The starting design is a 116-residue nanobody that sits against a mostly helical face of its target, a bacterial HTH arsR-type domain-containing protein. All structures and outcomes here are computed predictions, untested by experiment.

Target sequence: MTPRKYHHPNPDEISLPRVLAALSDPTRLEMICRLADGQEHDSLELADDLPRSTLTYHTRMLREAGMTWTRSEGRACLIRLRREDLDELFPGVLAAVLASADSREAQE

Starting design: QLQLVESGGGLVQAGGSLRLSCTASGSTGLMGWFRQGPGKEREFVAVIFVADGITYYVDSVKGRFTISRDNAKNTLYLQMNSLKSEDTAVYYCAAGKSLNSGFDYWGKGTRVTVSS

Numbering runs sequentially along each chain, not by an antibody scheme. Binder L30, F44, V47 and F103 cover a patch formed by target T54, Y57 and M61, while binder F49, D52 and Y56 surround target R60. Binder D59 and the backbone of binder Y57 hydrogen-bond to target S53. In CDR3, L99 and N100 rest against target E64, and N100 also hydrogen-bonds to the backbone of target E13. Each design is compared with the parent sequence, meaning the best one so far.

What does F49I do to binding? It greatly weakens predicted binding. F49, in CDR2, lies against target R60, and with isoleucine there the binder has no reliable pose. A flat aromatic ring probably suits arginine better than a branched aliphatic group does.

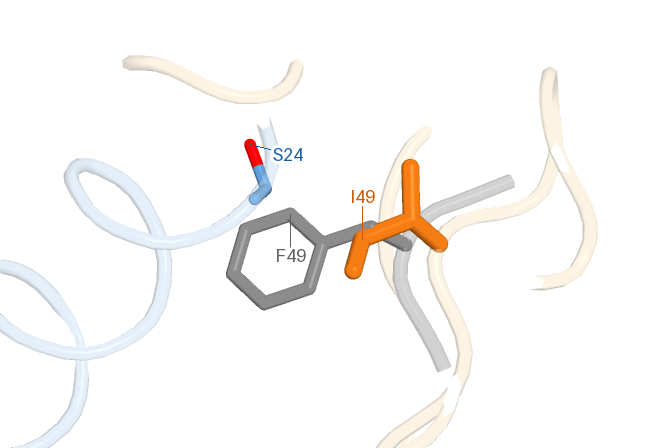
F49I is shown with target S24, with the old side chain gray, the new one orange and target residues blue. In every panel, a dashed line is a polar contact in that particular model; the text follows the consensus of the predictions, so the two can differ.

Would ordering F49E give a better binder? No, a far worse one is predicted. Glutamate could in principle pair with target R60, yet the binder can no longer be placed with confidence. Opposite charge seems no substitute for the ring.

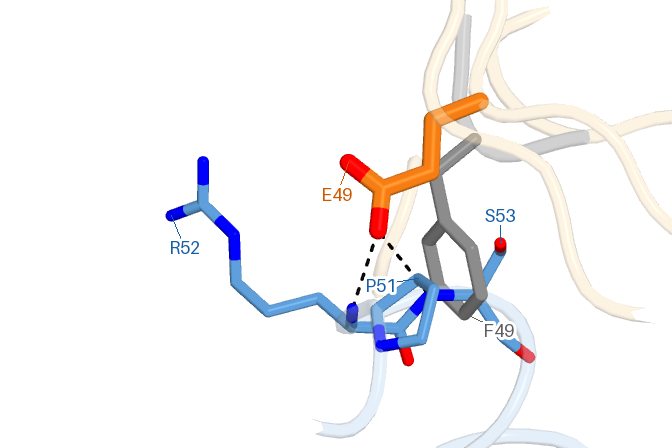
F49E is shown with target P51, R52 and S53.

What is the predicted effect of V47F? Negative, and strongly so. V47, just before CDR2, touches target Y57, and the edit leaves the pose uncertain. Phenylalanine may be too large for the space beside that tyrosine.

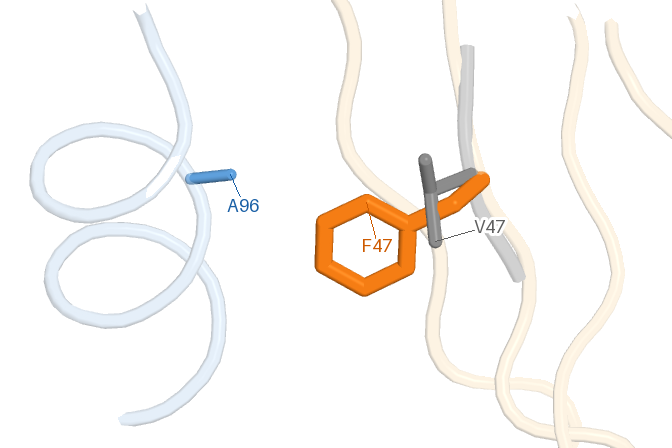
V47F is shown with target A96.

Would swapping the parent sequence for D52Y improve our hit? No, it is a large predicted setback. Tyrosine removes the CDR2 charge that forms a salt bridge with target R60, which may be why no dependable pose emerges.

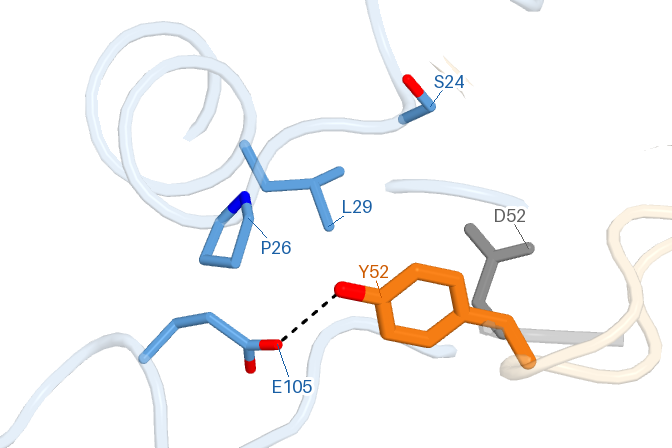
D52Y is shown with target S24, P26, L29 and E105.

Does L99R make the binder weaker or stronger? Much weaker, by prediction. Binder L99 leans on target E64, and although arginine offers a complementary charge, the binder's placement becomes doubtful. The contact may depend on nonpolar packing along the glutamate's carbon chain.

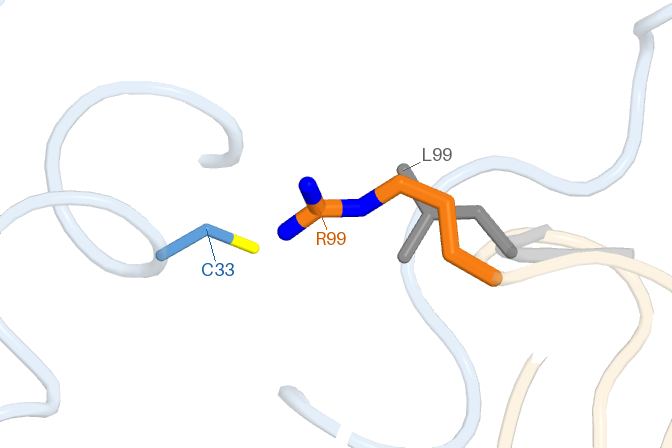
L99R is shown with target C33.

How does D104Q affect binding? It enhances predicted binding and joins the parent sequence. Neither aspartate nor glutamine at this CDR3 position keeps a steady contact with the target, so the contacts do not explain the gain.

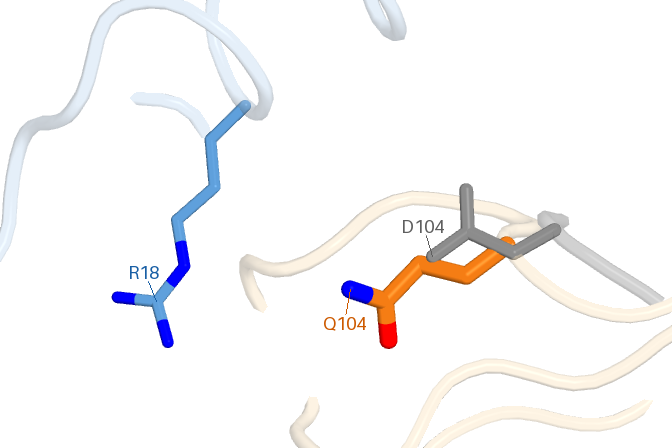
D104Q is shown with target R18.

What does L99I do to binding? It weakens predicted binding, so leucine stays. Isoleucine still meets target E64, while binder F49 gains contact with target M61 and binder F44 loses target T54. Branching closer to the backbone may shift how the whole binder sits.

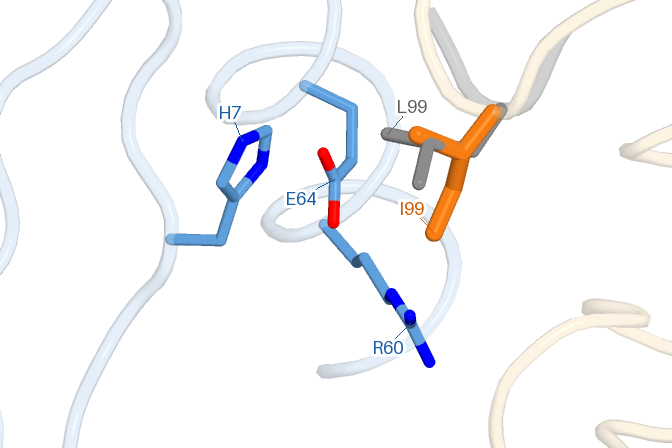
L99I is shown with target H7, R60 and E64.

Would ordering F49I give a better binder now that Q104 is present? No, the prediction is again far worse. Without the ring against target R60, the pose is once more unreliable, suggesting that D104Q does not relax the need for phenylalanine.

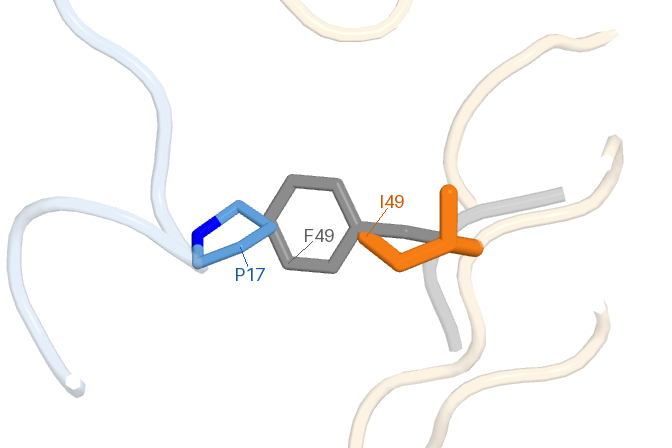
F49I is shown with target P17.

What is the predicted effect of N100R? Negative, by a wide margin. In the current parent sequence, N100 hydrogen-bonds to target R18 and lies against both R18 and E64. Arginine yields no trustworthy pose, perhaps because it brings bulk and positive charge next to R18.

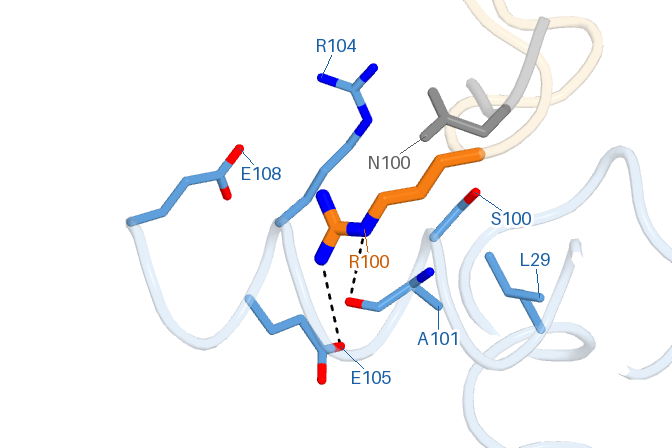
N100R is shown with target L29, S100, A101, R104, E105 and E108.

Would moving to G102E improve our hit? No, it is a major computed setback. G102, in CDR3, only grazes target A21 and M61, and with glutamate the pose is unsettled. A charged side chain may fit poorly beside these nonpolar residues, or the loop may need glycine's flexibility.

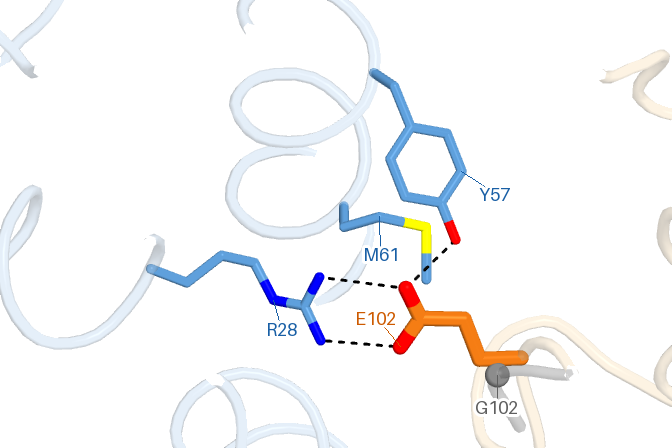
G102E is shown with target R28, Y57 and M61.

Is the binder stronger or weaker with L30Y? It is predicted to be far weaker. L30, in CDR1, makes a hydrophobic contact with target M61, whereas the tyrosine design has no convincing placement. A larger, more polar ring probably fits this spot badly.

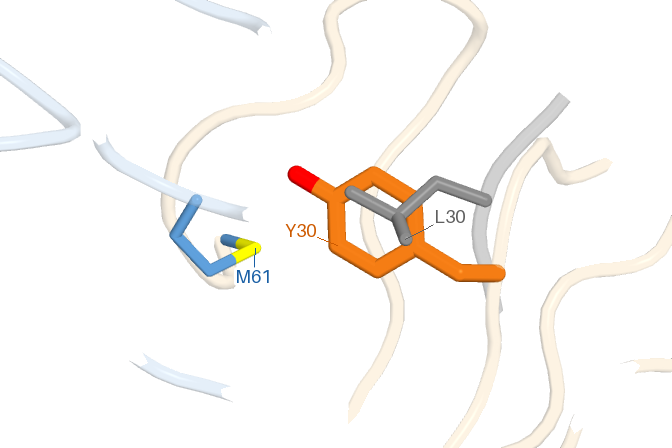
L30Y is shown with target M61.

What happens to binding with A51D? Modelled binding improves, and the edit is carried forward. A51, in CDR2, has no lasting target contact, but aspartate forms a salt bridge with target R60. Added negative charge beside binder D52 plausibly complements that arginine.

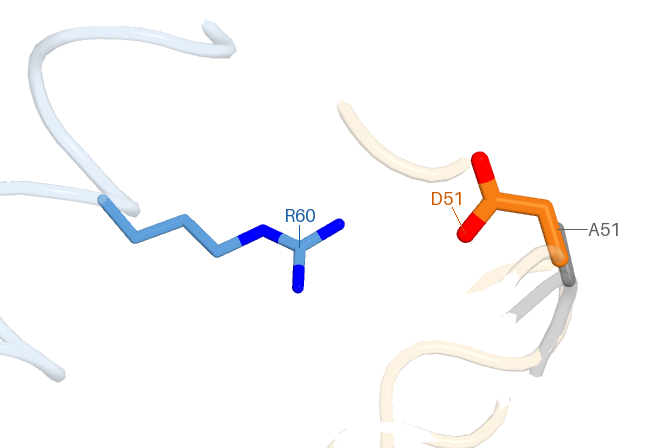
A51D is shown with target R60.

What does N100G do to binding? It strengthens predicted binding and enters the parent sequence. Glycine gives up the hydrogen bond to target R18 and only brushes target R18, E64 and A65. Those reduced contacts do not explain the gain, though glycine might relieve crowding or strain in the loop.

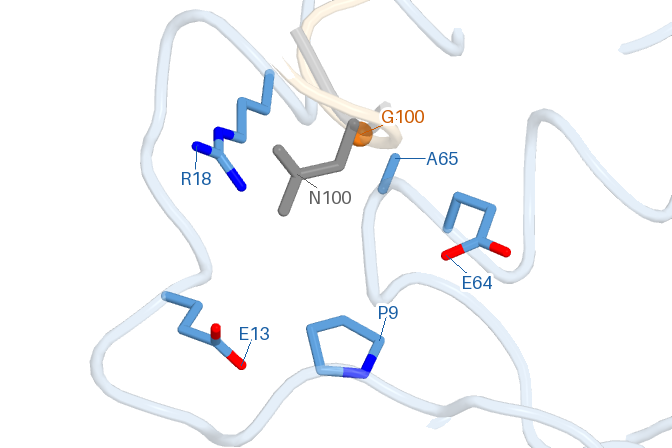
N100G is shown with target P9, E13, R18, E64 and A65.

Would ordering L30F give a better binder? No, a much worse one is expected. Leucine's contact with target M61 again gives way to an uncertain pose. Since phenylalanine lacks tyrosine's hydroxyl, ring size or shape is the likelier problem for both.

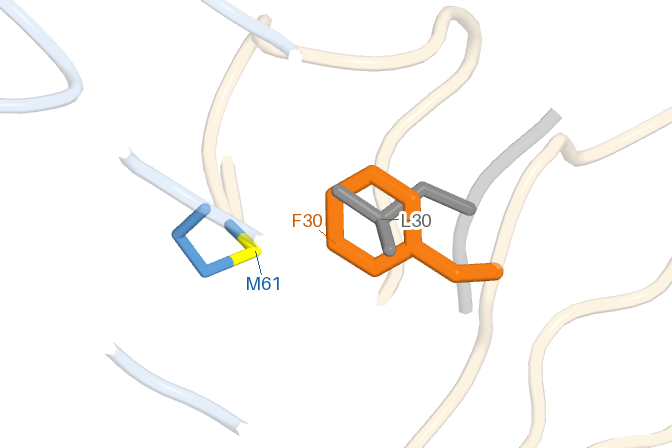
L30F is shown with target M61.

What is the predicted effect of Y56L? Negative, and heavily so. Binder Y56, just after CDR2, lies across target T56, Y57 and R60 and hydrogen-bonds to R60. Leucine offers neither the broad ring nor the hydroxyl, and either loss could explain why it gives no reliable pose.

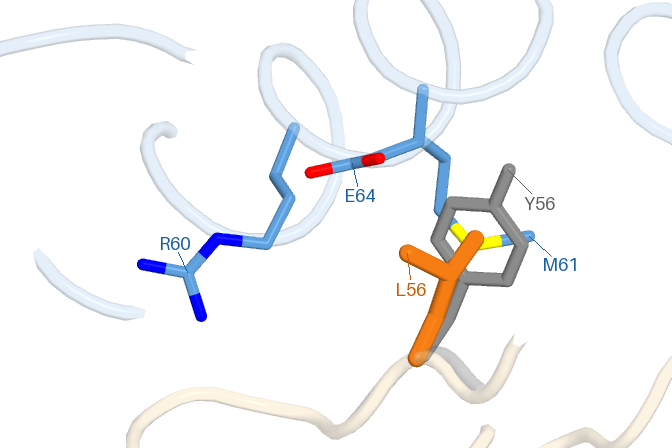
Y56L is shown with target R60, M61 and E64.

Would swapping the parent sequence for G100E improve our hit? No, it is a large predicted setback. Where glycine makes only glancing contact, glutamate presses against target H7, P9 and R18 and gains a backbone hydrogen bond with R18. It also comes close to target E13 and E64, and repulsion between like charges probably outweighs the added contact.

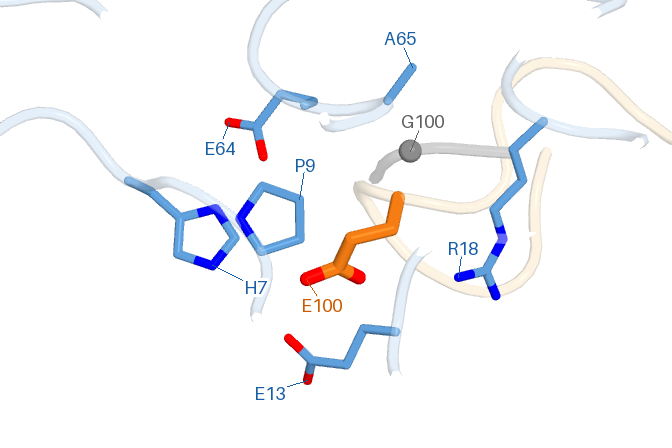
G100E is shown with target H7, P9, E13, R18, E64 and A65.

Does F103L make the binder weaker or stronger? Weaker, by prediction, so phenylalanine stays. F103, in CDR3, nestles against target Y57 and M61, which leucine scarcely reaches, and binder F44 also loses its contact with target T54. The smaller side chain seems to underfill this patch.

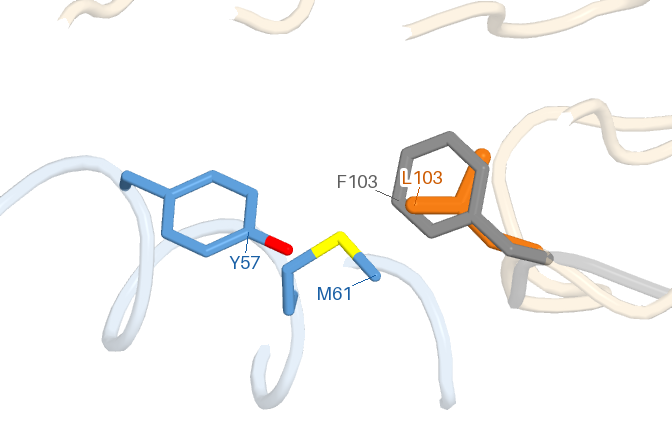
F103L is shown with target Y57 and M61.

The best design in the series is A51D+N100G+D104Q, which ranks far above the start in predicted binding and has a confidently modelled interface.

Final sequence: QLQLVESGGGLVQAGGSLRLSCTASGSTGLMGWFRQGPGKEREFVAVIFVDDGITYYVDSVKGRFTISRDNAKNTLYLQMNSLKSEDTAVYYCAAGKSLGSGFQYWGKGTRVTVSS

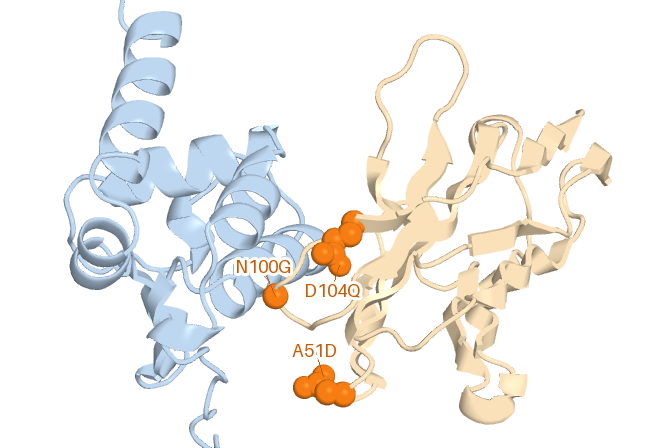
The whole complex is shown with the target pale blue, the binder pale orange and the A51D+N100G+D104Q positions as orange spheres.

Against this target, the predictions favor close nonpolar packing over target Y57 and M61, with aliphatic side chains at binder L30 and V47 and an aromatic ring at F103. Around target R60, they favor the rings of binder F49 and Y56 and the negative charge of D52. Aspartate is also preferred at binder position 51, although its salt bridge is not among the final design's steady contacts. Binder F44, Y57 and D59 hold the stretch from target P51 to Y57, and binder S98 hydrogen-bonds to target R18 in the final model, but no edit probes these positions.

In CDR3, the predictions favor leucine at 99 against target E64, glycine at 100 and 102, and glutamine over aspartate at 104. They count against aromatic bulk at binder positions 30 and 47, removing the rings at 49, 56 or 103, and placing arginine at 99 or 100 or glutamate at 100 or 102. A nearby opposite charge on the target is not enough to make a charged edit favorable, particularly when it replaces a side chain that already packs well.